Biochemist: What surface does this 67-residue minibinder cover on the stress protein from Nocardia stercoris?

The target: MLIGGGSTVDPAEWYDVARRILDANRTGFLTTVCGGARTRMVEHKLDDAGIWFATSPRSRKFADIRSDPAVTYAVEDRAAGAYVTLYGPATVVDDLATRREQWSERARPYFPGGPEGDDFVLIRLVPDRIELWSLADSVLPEPRGLVPAVLVRSGDDWAVAAAERQ

The starting binder: FDLEKVEDPELRAALVEALAEFRERVAENGPSSALSSARELAAKYGFTEDETKTFYLAVFSYAIIQS

Modelled complex:
């Protein structure tokens, strides 16, 4: 009887690596759709409800996302030799209850109207695809670490998916 | 940029005030006034070279919120 060796990745392990990278690195590059692609640096907050960005309703990213919710968000951890790229819809979240819940007083110098102000709005990204690669966390999937690990949302869970070469 | 990371409370208060004036000047005079406003405000508040760099981090943080 031939016993084949197989490597089975628990998607939760890769998901946890992605969350650690996002939590340790609080800025990244957000790409929005505007006839082509438009990219800028943003700061995020990660919690159980998603990835959050506080922004101005007068910003280009706000207008782009209202027109087309598809975004890409990339975060690097240089010390770990790692990166995460998130794909999915971003939505504008403007209800007062959520703005108050997500508000931190450290934001007040940037949003002087506070959580009720007309200069403050939230964007929430709930990814449906995560790509990651990490030397420090040994996320170096076959073949030979040439492509990123890929997670695709399946209901409330994540599943490993195939990636194409970069 | 988190202004609470500035340990000196007098510097922190000055940075908050300078940022507020920066926002007002750009709102009044348009985004093309941003560089001159930041430079003028650093001079008005007497920021040292290092304090000016810190102020520019706050200005940059505000700018990325607006982009």
């Amino acid at each position: 009887m031939l016993i084949g060796g197989g490597s089975t990745v628990d998607p939760a392990e890769w998901y946890d690596v992605a969350r650690r990278i996002l939590d340790a690195n609080r800025t990244g590059f957000l790409t929005t759709v505007c006839g082509g692609a438009r990219t800028r640096m943003v700061e995020h907050k990660l919690d159980d409800a998603g990835i959050w960005f506080a922004t101005s309703p007068r910003s280009r990213k706000f207008a782009d996302i209202r027109s087309d919710p598809a975004v890409t968000y990339a975060v690097e951890d240089r010390a770990a030799g790692a990166y995460v790229t998130l794909y999915g819809p971003a939505t504008v979240v403007d209800d007062l209850a959520t703005r108050r819940e997500q508000w931190s007083e450290r934001a007040r110098p940037y949003f002087p109207g506070g959580p009720e102000g007309d200069d403050f709005v939230l964007i929430r990204l709930v990814p449906d695809r995560i790509e990651l690669w990490s030397l420090a966390d040994s996320v170096l999937p076959e073949p030979r670490g040439l492509v990123p690990a890929v997670l695709v949302r399946s209901g409330d869970d994540w599943a490993v998916a195939a990636a194409e070469r970069q | 940029f988190d202004l609470e990371k500035v340990e000196d409370p007098e510097l922190r208060a000055a940075l908050v005030e300078a940022l507020a004036e920066f926002r007002e000047r750009v709102a009044e005079n348009g985004p093309s006034s941003a560089l001159s406003s930041a430079r003028e405000l650093a001079a008005k508040y007497g920021f040292t070279e290092d304090e000016t760099k810190t102020f520019y981090l706050a200005v940059f943080s505000y700018a990325i919120i607006q982009s």

Structural biologist: It covers target Arg106, Pro109 and Tyr110 on a helical stretch, strand residues including Met41 and Val42, and a basic patch around Arg60 and Lys61. All structures and binding changes here are computed, with no measurement to confirm them.

Biochemist: Will the target be bound less tightly with alanine in place of the binder's Ser67?

Structural biologist: No, about equally tightly, by prediction. This terminal serine only grazes the basic patch. Alanine rests against target Arg40 and forms a backbone hydrogen bond with target Arg60, without evident benefit, so the start remains our working design.

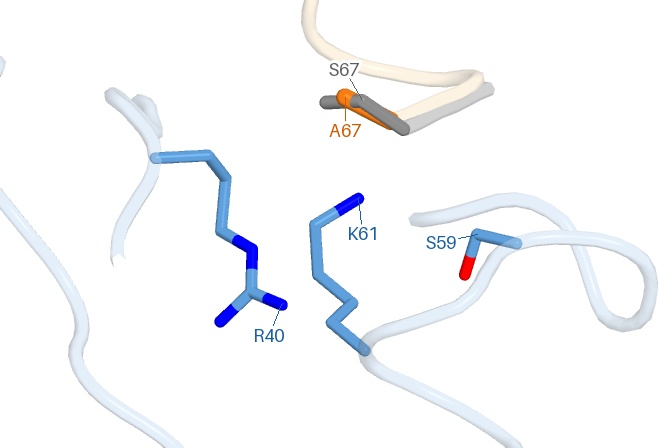
Alanine (orange) in place of Ser67 (gray), with target Arg40, Ser59 and Lys61 (blue). The close-ups each come from a single predicted structure, whose polar contacts are dashed; a bond that most other predictions lack is treated as absent in the text.

Biochemist: Weaker or stronger: the binder with alanine in place of Glu4?

Structural biologist: Neither, as modelled. This loop position loses its contact with target Arg106, which seems dispensable. Glutamate stays.

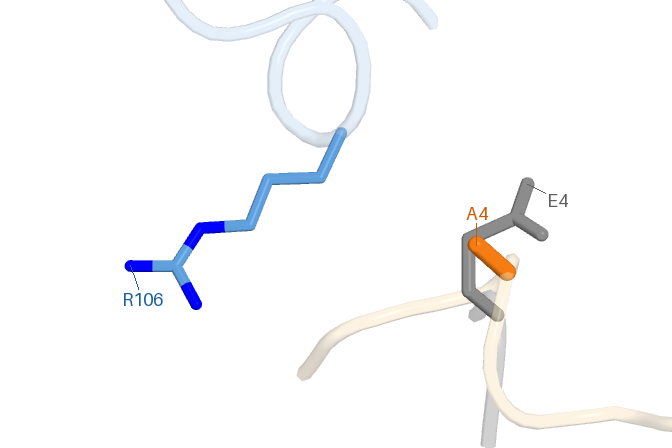
Alanine in place of Glu4, with target Arg106.

Biochemist: Do glycine in place of Ala58 and arginine in place of Tyr62 reduce binding?

Structural biologist: Yes, predicted binding falls sharply. Both original residues sit on the binder's third helix against target Tyr110, and the variant has no reliable placement. Glycine may loosen the helix, and arginine may pack poorly.

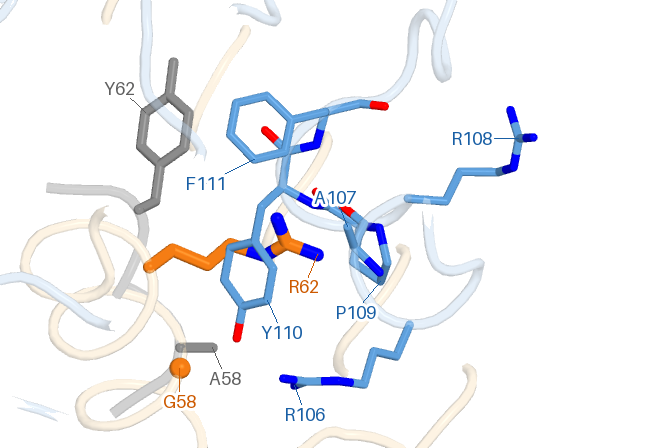
Glycine and arginine in place of Ala58 and Tyr62, overlaid on the earlier pose near target Tyr110.

Biochemist: How would you describe the impact of arginine in place of Glu4?

Structural biologist: Negligible, the predictions suggest. Arginine still touches target Arg106, now bringing like charges together at little apparent cost. It isn't kept.

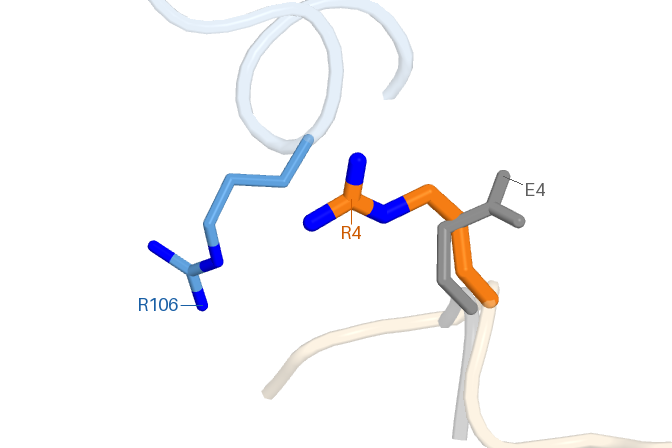
Arginine in place of Glu4, with target Arg106.

Biochemist: Say whether this hurts or helps: leucine, valine and alanine in place of Phe1, Arg23 and Ser67.

Structural biologist: It hurts predicted binding. Previously, Phe1's backbone hydrogen-bonds to target Tyr110, and Arg23, on the first helix, to the backbone of target Pro109. Valine's side chain cannot do that, but the new arrangement is uncertain, as is the culprit.

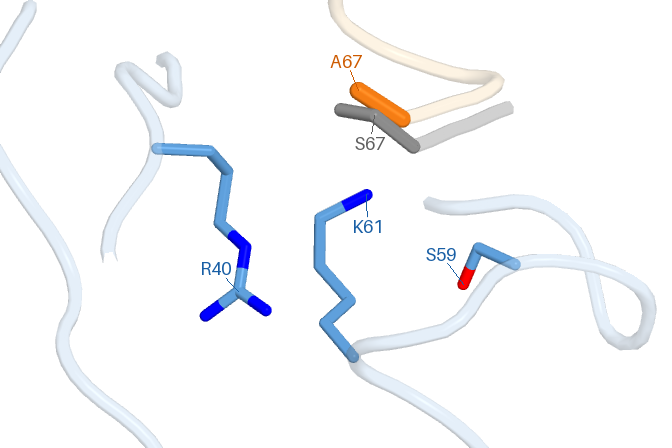
Alanine in place of Ser67, with target Arg40, Ser59 and Lys61.

Biochemist: Will the target be bound less tightly with threonine in place of Tyr62?

Structural biologist: Yes, far less tightly in the model, and no convincing complex emerges. This round isolates Tyr62: small, branched threonine probably cannot replace an aromatic ring against target Tyr110.

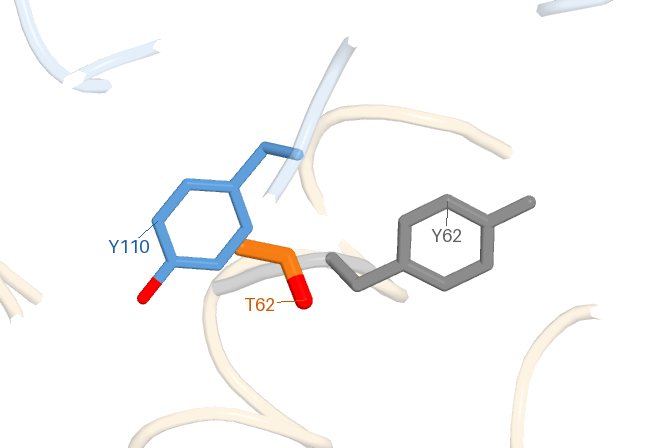
Threonine in place of Tyr62, overlaid on the earlier pose beside target Tyr110.

Biochemist: Weaker or stronger: leucine, serine and leucine in place of Phe1, Ile65 and Gln66?

Structural biologist: Much weaker, as computed, with no dependable geometry. Near the third helix's end, Gln66 only skims the surface, whereas Ile65 nestles against target Thr55, Tyr110 and Phe111. Losing that hydrophobic bulk is a plausible cause, though not isolated.

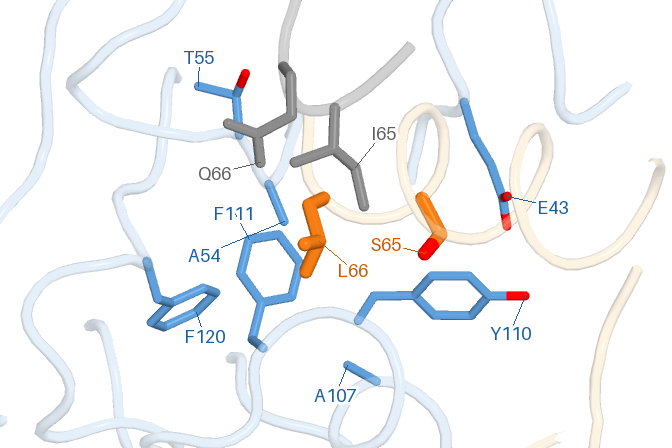
Serine and leucine in place of Ile65 and Gln66, overlaid on the earlier pose near target Thr55, Tyr110 and Phe111.

Biochemist: Do isoleucine in place of Ala58 and valine in place of Tyr62 reduce binding?

Structural biologist: Yes, a large drop is predicted, and the docking is unresolved. Target Tyr110 again loses an aromatic partner, and both newcomers are beta-branched, which helices generally disfavor.

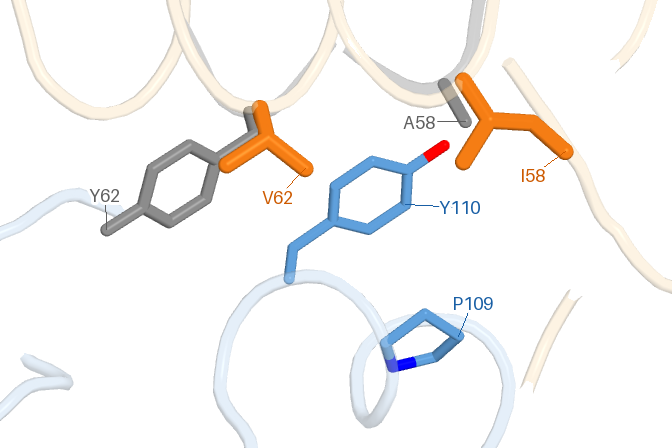
Isoleucine and valine in place of Ala58 and Tyr62, with target Pro109 and Tyr110.

Biochemist: What is the impact of aspartate in place of Ser67?

Structural biologist: Positive, by prediction. Where serine merely brushes the basic patch, aspartate makes a salt bridge and a backbone hydrogen bond with target Arg60. Alanine makes that backbone bond without gain, so the charge probably matters. This becomes the working design.

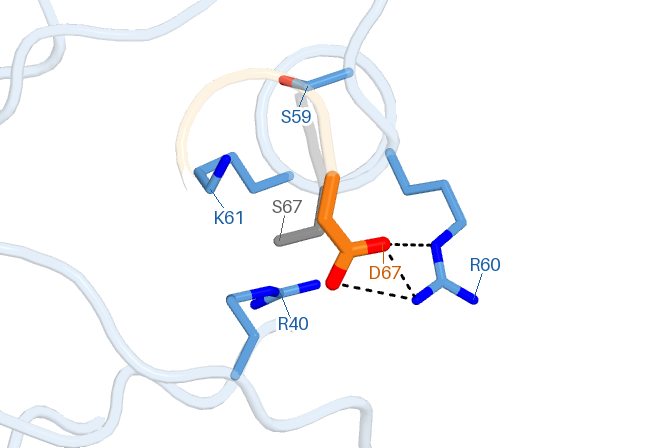
Aspartate in place of Ser67, with target Arg40, Arg60 and Lys61.

Biochemist: Do tyrosine, lysine and tyrosine in place of Leu19, Arg23 and Ala58 hurt or help?

Structural biologist: They hurt modelled binding badly, leaving no trustworthy placement. Leu19, on the first helix, lies against target Pro109 and Tyr110, and Ala58 also meets that tyrosine. Bulky rings may crowd this spot, though lysine may contribute.

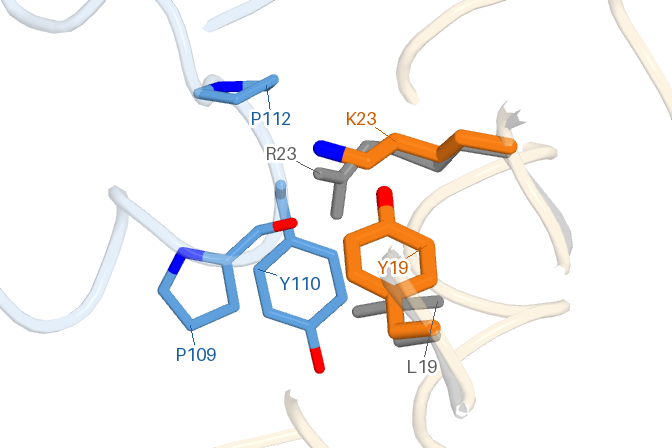
Tyrosine and lysine in place of Leu19 and Arg23, overlaid on the earlier pose near target Pro109, Tyr110 and Pro112.

Biochemist: Will binding be less tight with only lysine in place of Arg23?

Structural biologist: Yes, less tight, as computed. Lysine keeps the hydrogen bond to target Pro109 but loses contact with target Pro112, while binder Ala58 slips off target Tyr110. Arginine's broad, flat tip apparently offers more than charge.

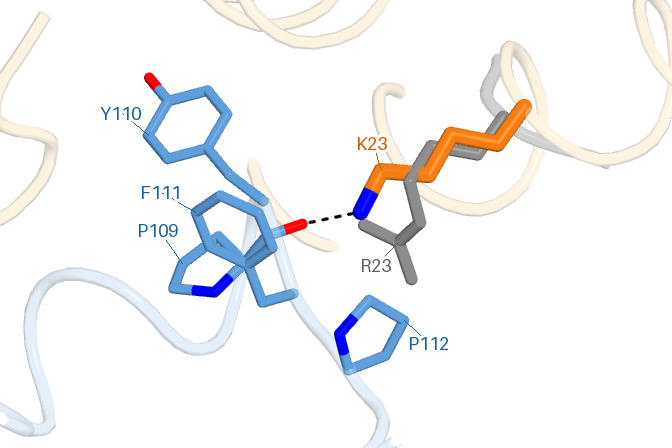
Lysine in place of Arg23, with target Pro109 and Pro112.

Biochemist: Weaker or stronger: tyrosine, glutamate and glutamine in place of Leu3, Ala58 and Ser61?

Structural biologist: Weaker, by prediction. The originals lean on target Pro109 or Tyr110. Their replacements add hydrogen bonds to the target's Arg106 backbone, Tyr110 and Glu43, respectively. However, binder Asp2 loses its salt bridge to target Arg106, and binder Phe1 trades its hydrogen bond for packing. That disturbance may outweigh the gains.

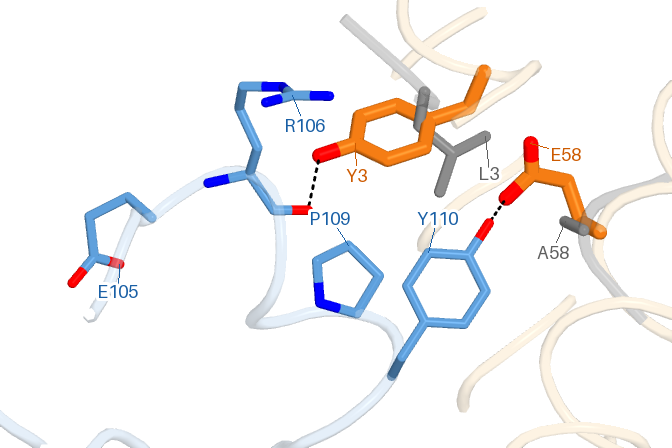
Tyrosine and glutamate in place of Leu3 and Ala58, with target Arg106, Pro109 and Tyr110.

Biochemist: Do tyrosine in place of Leu3 and methionine in place of Ile65 reduce binding?

Structural biologist: Yes, they are expected to. Tyrosine may fit target Pro109 less well than leucine, or flexible methionine may fill isoleucine's niche poorly. The structure is too uncertain to tell.

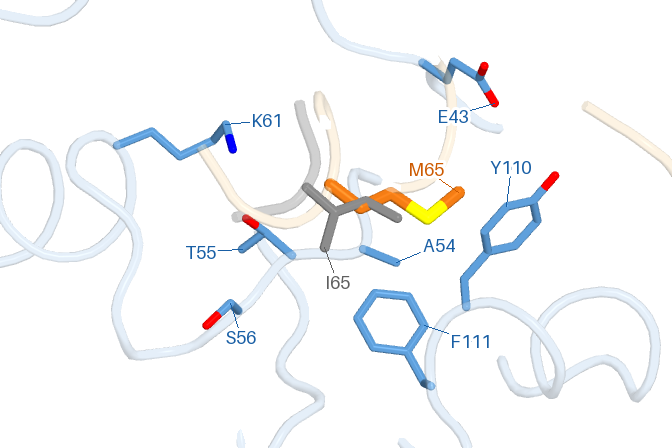
Methionine in place of Ile65, with target Thr55, Tyr110 and Phe111.

Biochemist: How would you describe the impact of tryptophan in place of Asp67?

Structural biologist: Strongly negative in the model, with no settled binding position. Tryptophan cannot form the salt bridge to target Arg60, and since serine and alanine are tolerated, its bulk probably adds to the damage.

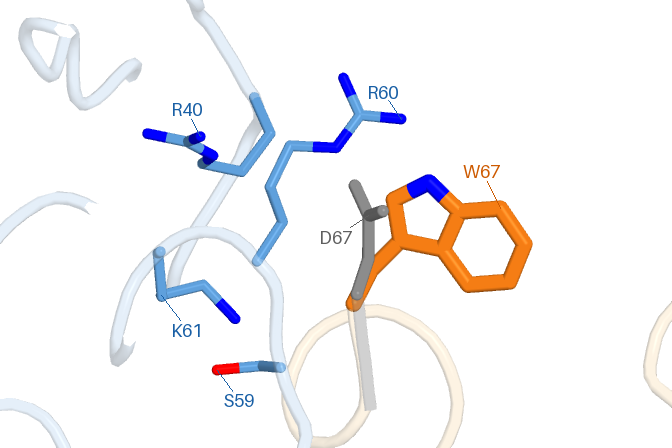
Tryptophan in place of Asp67, with target Arg40, Arg60 and Lys61.

Biochemist: Say whether phenylalanine in place of Glu4, with leucine in place of Ala63, hurts or helps.

Structural biologist: It helps predicted binding. Phenylalanine keeps the contact with target Arg106 and adds target Pro109, a good partner for an aromatic ring. Binder Ser61 also gains a hydrogen bond to target Glu43. Position 63 makes no lasting target contact either way, but could act indirectly. Both substitutions join the working design.

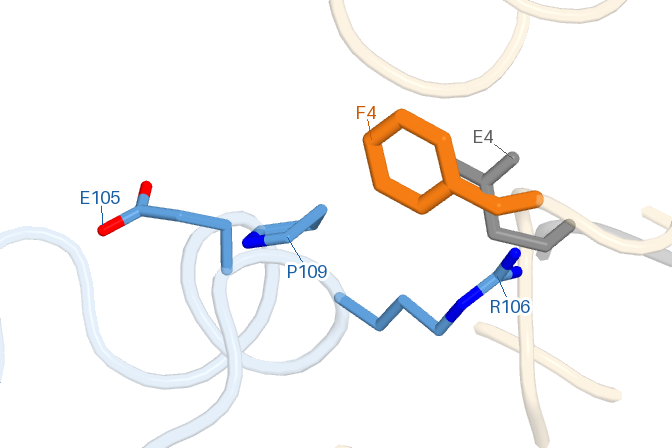
Phenylalanine in place of Glu4, with target Arg106 and Pro109.

Biochemist: Will the target be held less tightly with arginine in place of Leu3 and proline in place of Asp67?

Structural biologist: Yes, far less tightly, as computed, and the binder cannot be placed reliably. Arginine puts charge where leucine covers target Pro109 and Tyr110, while proline removes the charge that pairs with target Arg60. Either could be responsible.

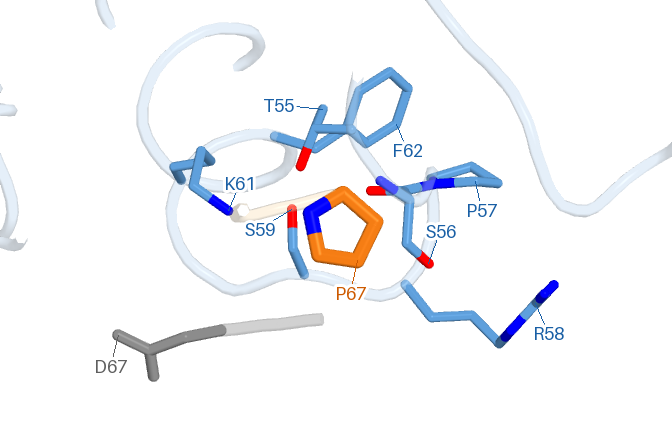
Proline in place of Asp67, overlaid on the earlier pose near target Ser56, Ser59 and Lys61.

Biochemist: Weaker or stronger: isoleucine, lysine and arginine in place of Val16, Glu49 and Phe60?

Structural biologist: Stronger, by prediction. On the first helix, the larger isoleucine settles against target Pro109, which valine hardly reaches. On the third, position 49 still lacks a stable contact, and arginine largely gives up phenylalanine's contact with target Met41. Isoleucine may explain the gain, but this round cannot separate them. All are carried forward.

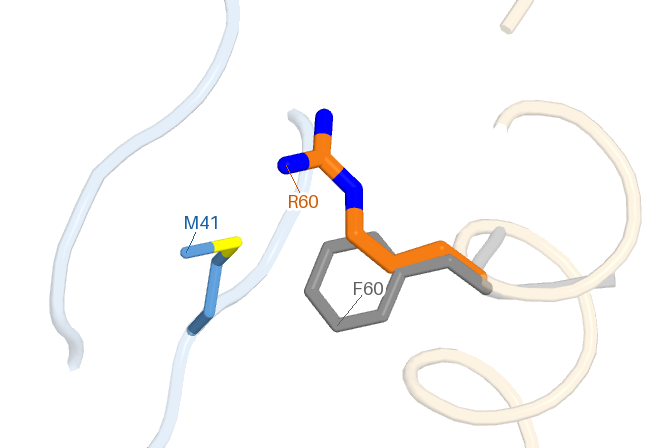
Arginine in place of Phe60, with target Met41.

Biochemist: Does methionine in place of Phe4 reduce binding?

Structural biologist: Yes, it reduces modelled binding. Methionine touches target Arg106 but loses target Pro109, suggesting that the ring's contact with proline is useful. Phenylalanine stays.

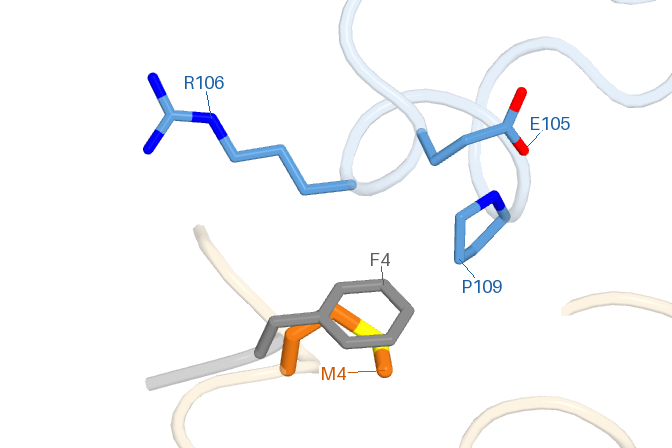
Methionine in place of Phe4, with target Arg106 and Pro109.

Biochemist: Which design comes out best?

Structural biologist: The one carrying Phe4, Ile16, Lys49, Arg60, Leu63 and Asp67. It is predicted to bind far better than the start, with a confidently modelled interface.

Its sequence: FDLFKVEDPELRAALIEALAEFRERVAENGPSSALSSARELAAKYGFTKDETKTFYLAVRSYLIIQD

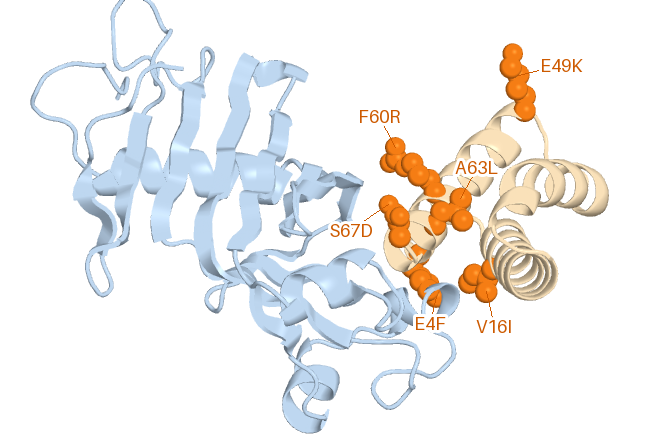
The final complex, target pale blue and binder pale orange, with side chains changed from the start as orange spheres.

Biochemist: So what does this target want from a binder?

Structural biologist: The predictions favor a close, largely hydrophobic fit around target Pro109 and Tyr110. The binder supplies aromatic rings at 4 and 62, aliphatic side chains at 3, 16, 19 and 65, and small residues at 58 and 61. Around them, binder Arg23 meets target Pro109 and Pro112, while binder Asp2 and Asp67 pair with target Arg106 and Arg60.

They disfavor losing the rings at 4 and 62, lysine at 23 and tryptophan at 67. Enlarging position 58 or replacing Leu3 or Ile65 also looks risky, though that evidence comes only from combined substitutions.